# Mutating a minibinder against RsmD

The target was the 16S rRNA (guanine(966)-N(2))-methyltransferase RsmD from Bacillota.

Target sequence: MRVIAGAAKGHRLTSVPGLKTRPTTDRVKESLFNILGQQVVDASFLDLFAGSGGIGIEALSRGAKEVVFIDHHKKCGEVIKANLAKTKLQGEVYVRDVFSALDILGRKQRRFDIIFLDPPYNQGVILPVLEKISINWLLAENGLIVVEHGRKEEIKPSVLNFNSVRTEQYSDTNLSFYRYKEESSED

Starting sequence of the 64-residue minibinder: MSKEEMREYVREIMLEAYEEAPKFKPSDREELRKLMRKLFNAARKGNEEEVMKIMKEIEKLMKQ

The predicted pose of the binder on its target:
């Protein structure tokens, strides 16, 4: 995997050896950032289940203000830090359970313009993660949540105050997008 | 109360309710989820009166 655009364009990122992880392909990453567009510039970005940090590092390269990376695997944390050093980018890396990290970020009153999550497929993790993001107020007012999930994995159209607004299909991978539910004239 | 103070207060209540939810009957869990959504929406609007009303409903449901 490589950095596609921005300040670190062309750098190759080290992958996490020996783990059963599904890295986001360059095609999916390129498509994602075409969809995100200018929203990345000056954004606070949260990369959950970050793996090698490919998504969060691409965001930094394209002008994100800050990226927080979360993965519970120690080896993933080491690879993310190595990739940040290699690309000369700065990020905040948490090596801990995602649910615990979300509560910590909530207690710090953190807000993110873009939240990306790529949990293990078909483990029932997506719903409780989205609930924790909502409860902890982690999504900024006009923010966007992006969920990478398996093609067969069922995605709820509504989770607390989030609505699914878009789904993109790639081979055996989907990207589903959530925003805050709009409060217009529903009476 | 400021919006940030209200959001933190609501966050604490919602975390407690979320952790207690598995102890409830299915119908009570559904009611709790509905109240949590309403509480979040009221807090986003800064409607302190509605936040306090909904919190009382959640507390009654939790038997606290």
């Amino acid at each position: 995997m490589r950095v596609i655009a921005g300040a670190a364009k062309g750098h190759r990122l080290t992958s996490v050896p020996g783990l059963k992880t599904r890295p986001t392909t360059d095609r999916v990453k390129e498509s994602l950032f075409n969809i995100l567009g200018q929203q990345v510039v000056d954004a606070s970005f949260l990369d959950l289940f970050a793996g090698s940090g490919g998504i969060g590092i691409e965001a930094l390269s394209r002008g994100a203000k800050e990226v927080v990376f979360i993965d519970h695997h120690k080896k993933c944390g080491e690879v993310i830090k190595a990739n940040l050093a290699k690309t000369k980018l700065q990020g905040e890396v948490y090596v801990r359970d995602v649910f615990s990290a979300l509560d910590i970020l909530g207690r710090k009153q953190r807000r993110f313009d873009i939240i990306f999550l790529d949990p293990p497929y078909n483990q029932g993790v997506i719903l409780p993660v989205l609930e924790k993001i909502s409860i902890n107020w982690l999504l900024a007012e006009n923010g966007l949540i992006v969920v990478e999930h398996g093609r067969k994995e069922e995605i709820k159209p509504s989770v607390l105050n989030f609505n699914s607004v878009r789904t993109e299909q790639y081979s055996d991978t989907n990207l589903s997008f959530y925003r805050y539910k709009e409060e217009s004239s529903e009476d | 109360m400021s919006k940030e103070e209200m959001r933190e207060y609501v966050r604490e209540i919602m975390l407690e309710a979320y952790e207690e939810a598995p102890k409830f009957k299915p119908s009570d869990r559904e009611e709790l989820r509905k109240l949590m959504r309403k509480l979040f929406n009221a807090a986003r609007k800064g409607n302190e009166e509605e936040v306090m009303k909904i919190m009382k409903e959640i507390e009654k449901l939790m038997k606290q």

None of these binders was made or assayed, and all structures and binding effects are predictions.

## Design 1: F40→T

The F40→T variant, set against the starting sequence, was predicted to be a stronger binder. On binder helix 2, phenylalanine had rested against target W137, N161 and Y180. Threonine kept W137 and N161 but gave up Y180, suggesting that the bulky ring had fitted poorly. This design became the reference for further mutation.

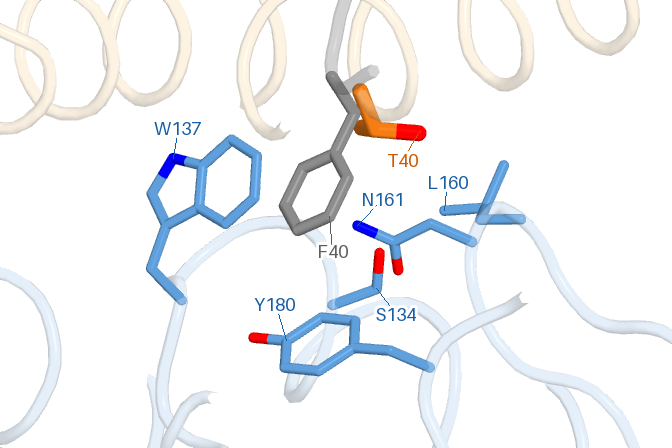
F40→T, with the old side chain in gray, the new one in orange, and target W137, N161 and Y180 in blue. Only one of the repeated predictions is pictured each time, with dashes for its possible hydrogen bonds; the discussion ignores those that don't recur across predictions.

## Design 2: M14→L

Once M14→L was made, the modelled interaction stayed about as strong as in the reference. Both hydrophobic side chains reached target I135 from helix 1. Nearby, binder Y18 moved its hydrogen bond from target E131 to the P128 backbone. The reference kept M14.

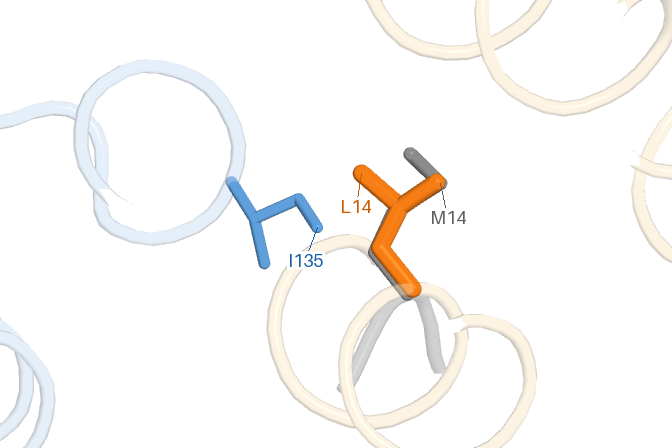
M14→L beside target I135.

## Design 3: Y18→E and R44→W

The call for Y18→E with R44→W was that predicted binding fell sharply. On helix 1, tyrosine had hydrogen-bonded to target E131 and lain against K132 and I135, whereas glutamate made only a salt bridge to K132. On helix 2, tryptophan lost arginine's salt bridge to target E141 and its contact with W137. Either mutation could have been responsible, and neither was kept.

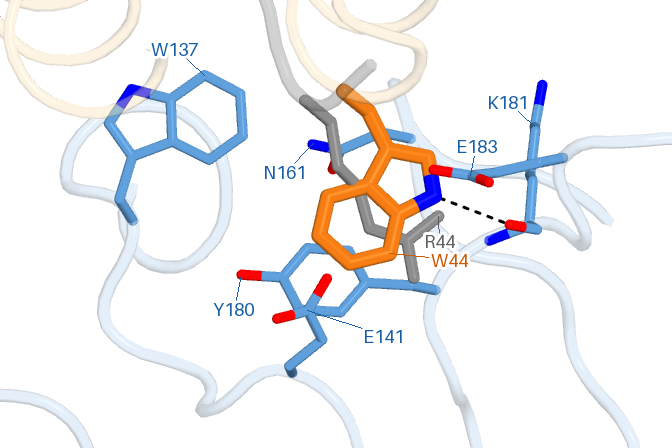
R44→W near target W137, E141, Y180 and K181.

## Design 4: L15→K

For L15→K, the computed consequence for complex formation was a loss. Leucine on helix 1 had touched target I135, while lysine left it and sat near target R107. Trading a hydrophobic contact for neighbouring positive charges probably explained the decline. L15 stayed.

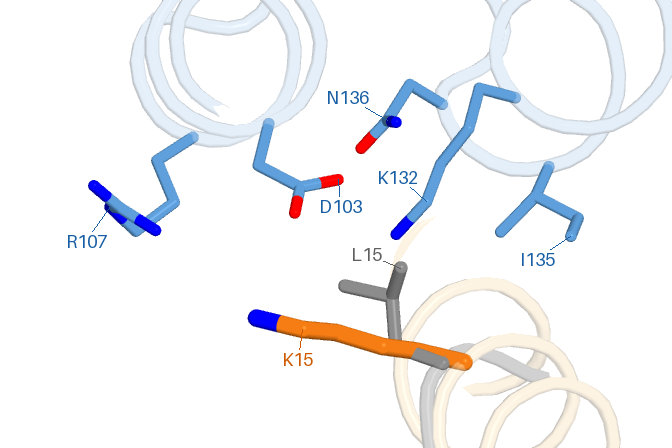
L15→K with target R107 and I135.

## Design 5: R11→F

With R11→F present, the binder's hold was predicted to loosen greatly. From helix 1, arginine had run along target G106, R107 and N136, hydrogen-bonding to N136 and the D103 backbone. A phenyl ring cannot make those bonds, although the variant could not be placed reliably enough to read its contacts. It was dropped.

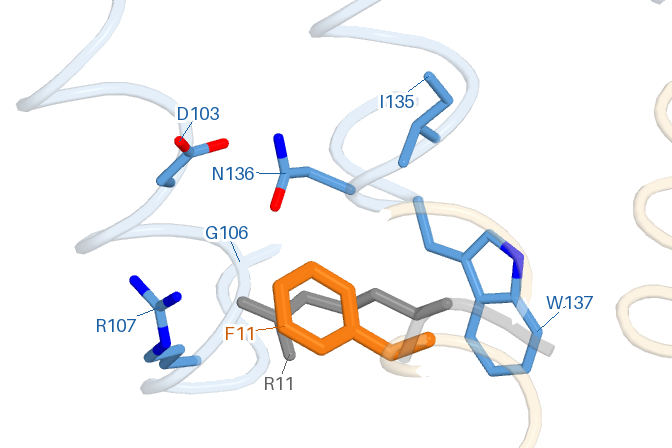
R11→F among target D103, G106, R107 and N136.

## Design 6: R11→H and E19→W

Introducing R11→H and E19→W gave a steep decline in predicted binding. Both lay on helix 1. Histidine lacks arginine's reach, and tryptophan cannot replace glutamate's salt bridge to target K132. No dependable bound arrangement emerged, and the two effects could not be separated. Neither mutation was retained.

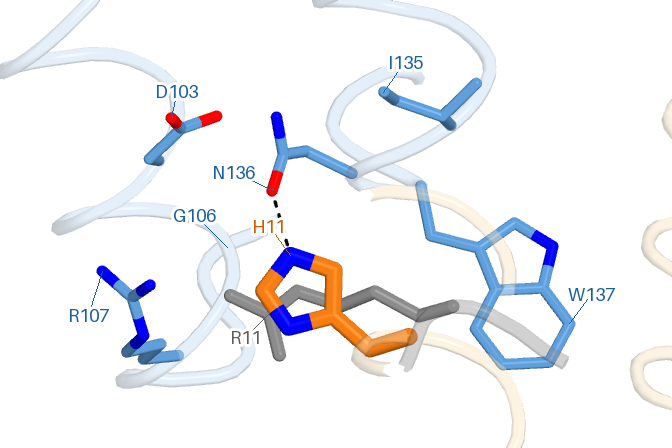
R11→H near target D103, R107 and N136.

## Design 7: R11→S

Compared with the reference, the R11→S variant was modelled as a far weaker binder. Its position on the target was uncertain. Serine can form hydrogen bonds, but was probably too short to span target D103 and N136 as arginine had. R11 remained.

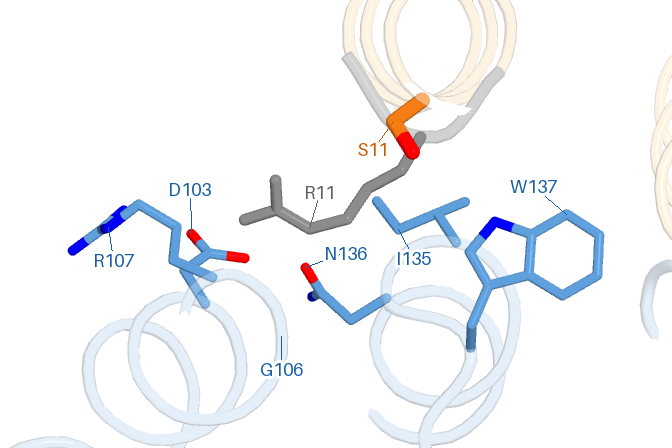
R11→S with target D103, G106 and N136.

## Design 8: R11→I and R37→S

Once R11→I and R37→S were made, the predicted interaction was severely undermined. Isoleucine touched target N136 and W137 without arginine's hydrogen bonds. On helix 2, serine removed a positive charge near target K181 and hydrogen-bonded to the L160 and N161 backbones. Binder R7 shifted toward target Q109, and salt bridges to target R111 and E141 disappeared. The new bonds apparently did not cover the losses, and the pair was discarded.

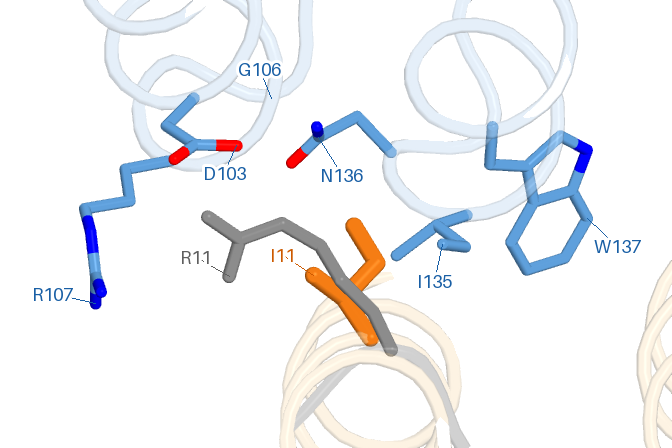
R11→I beside target D103, N136 and W137.

## Design 9: L15→F

For L15→F, the prediction was that binding went down. Leucine had sat against target I135, but phenylalanine only grazed D103, K132 and I135. Hydrophobicity alone seemed insufficient without a shape that fitted. The reference was unchanged.

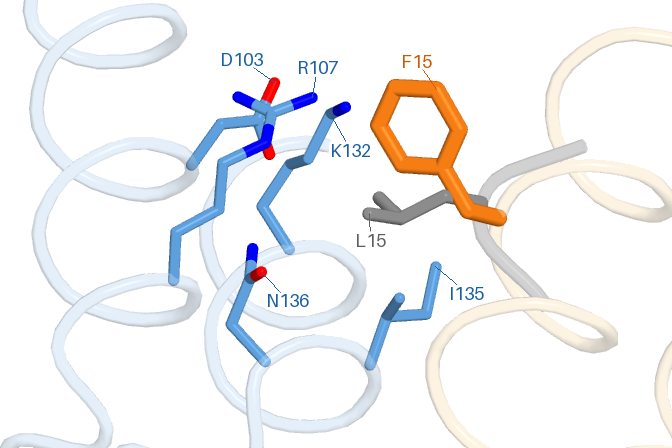
L15→F near target D103, K132 and I135.

## Design 10: A43→M

The expected effect of A43→M on complex formation was a large loss. Both residues met target W137 from helix 2. With methionine, however, binder E4 and R7 lost their salt bridges to target R111 and E141, and binder R11 lost its bond to target D103. The longer side chain may have displaced helix 1, outweighing a new salt bridge from binder K45 to target E183. A43 was kept.

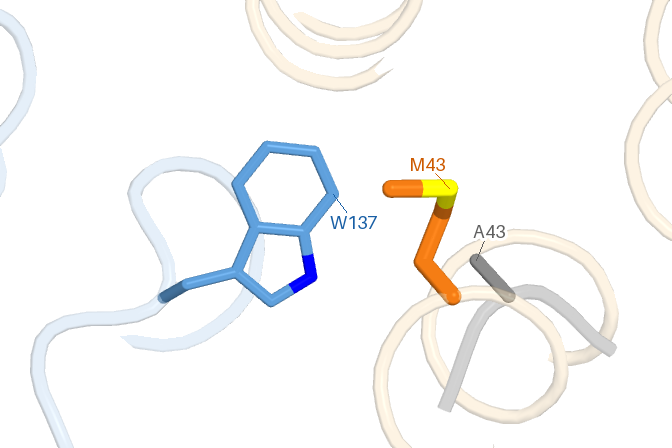
A43→M beside target W137.

## Design 11: R11→Q

With R11→Q in place, the binder's modelled grip loosened greatly, and no trustworthy placement was found. Glutamine can donate hydrogen bonds but is shorter than arginine and uncharged. Reaching target D103 and N136 may therefore have depended on arginine's length and guanidinium group. The mutation was set aside.

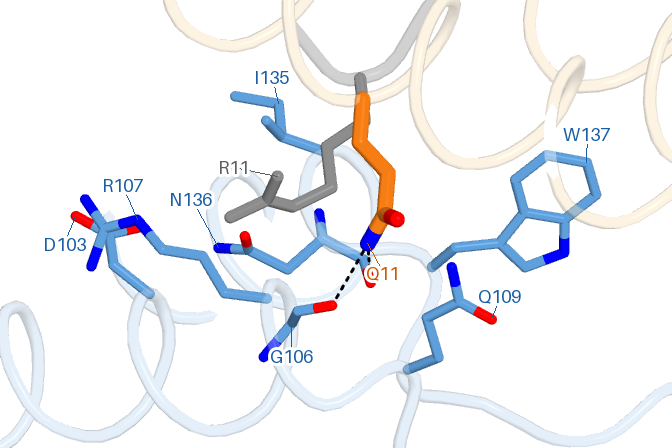
R11→Q among target D103, R107, Q109 and N136.

## Design 12: M14→L and T40→L

Introducing M14→L and T40→L brought a large improvement in predicted binding. Binder L14 maintained the contact with target I135. Binder L40 kept threonine's contacts with target W137 and N161 and added S134 and L160. Because M14→L alone had changed little, the gain probably came from leucine filling this partly hydrophobic patch at position 40, though cooperation between the mutations was possible. Both were carried into the new reference.

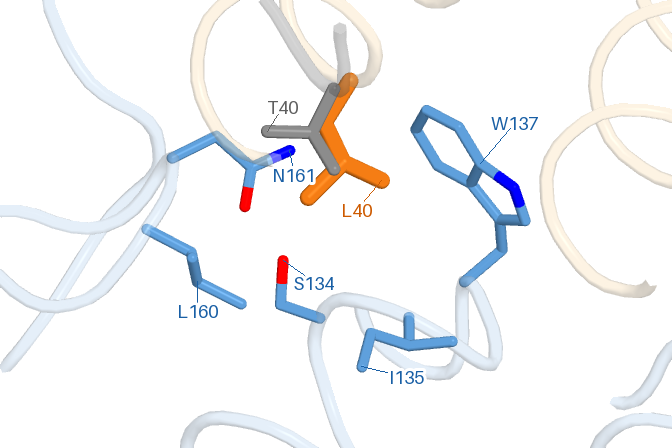
T40→L with target S134, W137, L160 and N161.

## Design 13: L15→V and A43→V

The variant with L15→V and A43→V, set against the new reference, was a weaker binder in the prediction. The valines still met target I135 and W137, respectively. However, binder R11 lost its hydrogen bond to target N136, and binder M36 lost touch with target I135. Either branched side chain might have disturbed the fit, and neither was adopted.

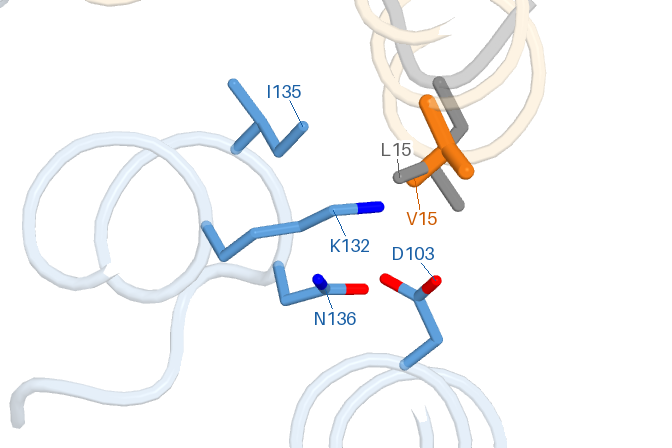
L15→V near target I135 and N136.

## Design 14: R7→K and L15→N

After R7→K and L15→N were made, the computed interaction was essentially preserved. On helix 1, lysine kept the backbone hydrogen bond to target W137 and the salt bridge to E141, without arginine's proximity to R111. Asparagine still touched target I135 and hydrogen-bonded to K132 and N136, perhaps offsetting the bond to N136 that binder R11 lost. The reference stood.

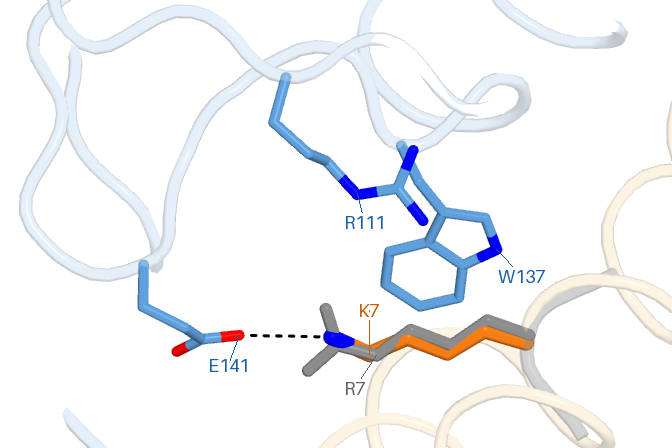
R7→K with target R111, W137 and E141.

## Design 15: R33→K

The call for R33→K was that predicted binding stayed flat. Both residues formed a salt bridge from helix 2 to target E131, suggesting that either positive side chain sufficed. R33 was retained.

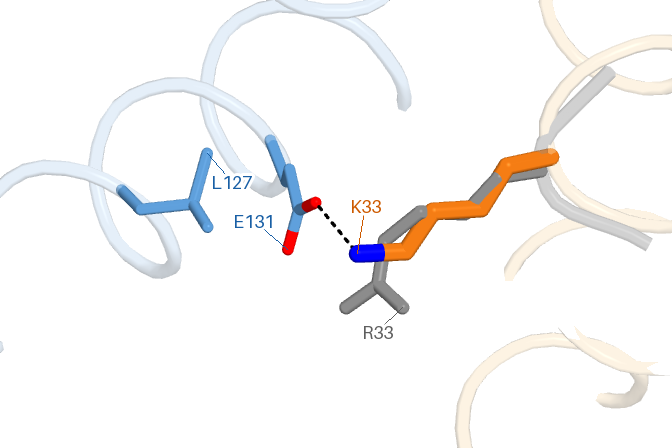
R33→K beside target L127 and E131.

## Design 16: K38→H and L40→I

For K38→H with L40→I, the modelled consequence was a large loss of binding. On helix 2, lysine had only brushed target D187, and histidine found no lasting partner. Isoleucine kept target W137, L160 and N161 but lost S134. Binder Y18 also lost its hydrogen bond to target E131, and binder M36 its contact with target L160. Altered branching at position 40 was a plausible cause, but it was not tested alone. Both mutations were dropped.

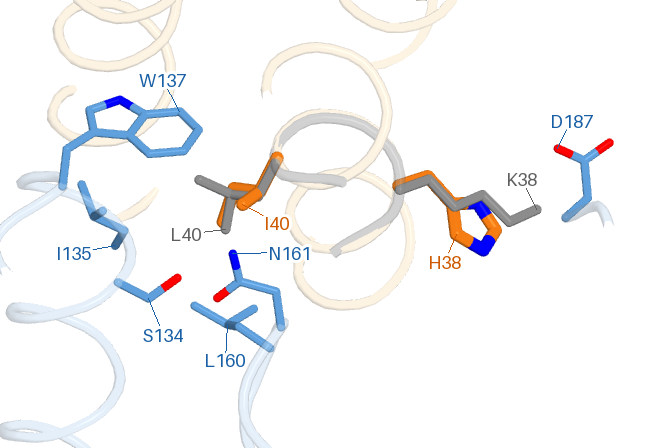
L40→I and K38→H with target S134, W137, L160 and D187.

## Design 17: K45→Y

With K45→Y present, the binder's hold was expected to remain about the same. Tyrosine lay against target E183 from helix 2, as lysine had, so a positive charge seemed unnecessary there. The reference kept K45.

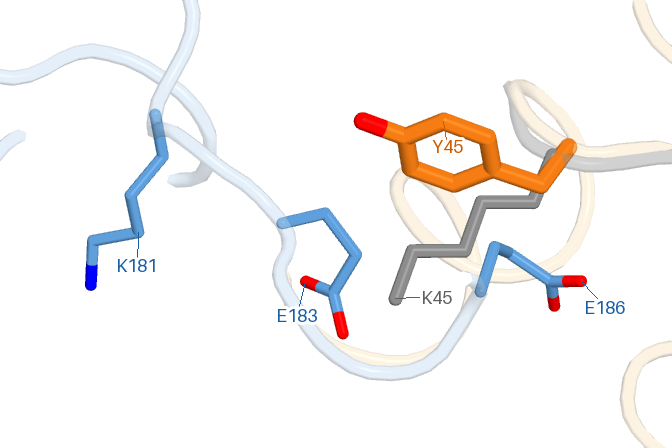
K45→Y near target K181, E183 and E186.

## Final sequence: M14→L and F40→L

Design 12 was the best overall, with predicted binding far stronger than at the start. It carried M14→L and F40→L, the latter reached by way of threonine.

Final sequence: MSKEEMREYVREILLEAYEEAPKFKPSDREELRKLMRKLLNAARKGNEEEVMKIMKEIEKLMKQ

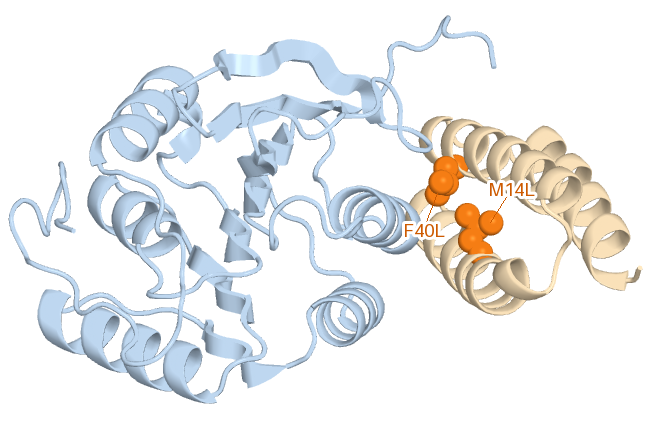
The final complex, with the target in pale blue, the binder in pale orange, and the M14→L and F40→L side chains as orange spheres.

## What the predictions favored

The predictions favored closely fitted hydrophobic side chains over target I135, W137 and L160. Leucine did best at binder position 40, and either leucine or methionine served at 14. Small alanine suited position 43, where methionine was very costly. Position 15 accepted leucine, or asparagine alongside R7→K, while lysine and phenylalanine were disfavored.

Around that patch, the clearest preference was for arginine at binder position 11, facing target G106, R107 and N136. Every design that replaced it fared far worse. Positive residues at binder positions 7 and 33 paired with target E141 and E131, and lysine appeared acceptable at both. Position 45 tolerated tyrosine. Binder Y18 and R44 combined surface contact with polar bonds and looked safest left alone, although they were only mutated together.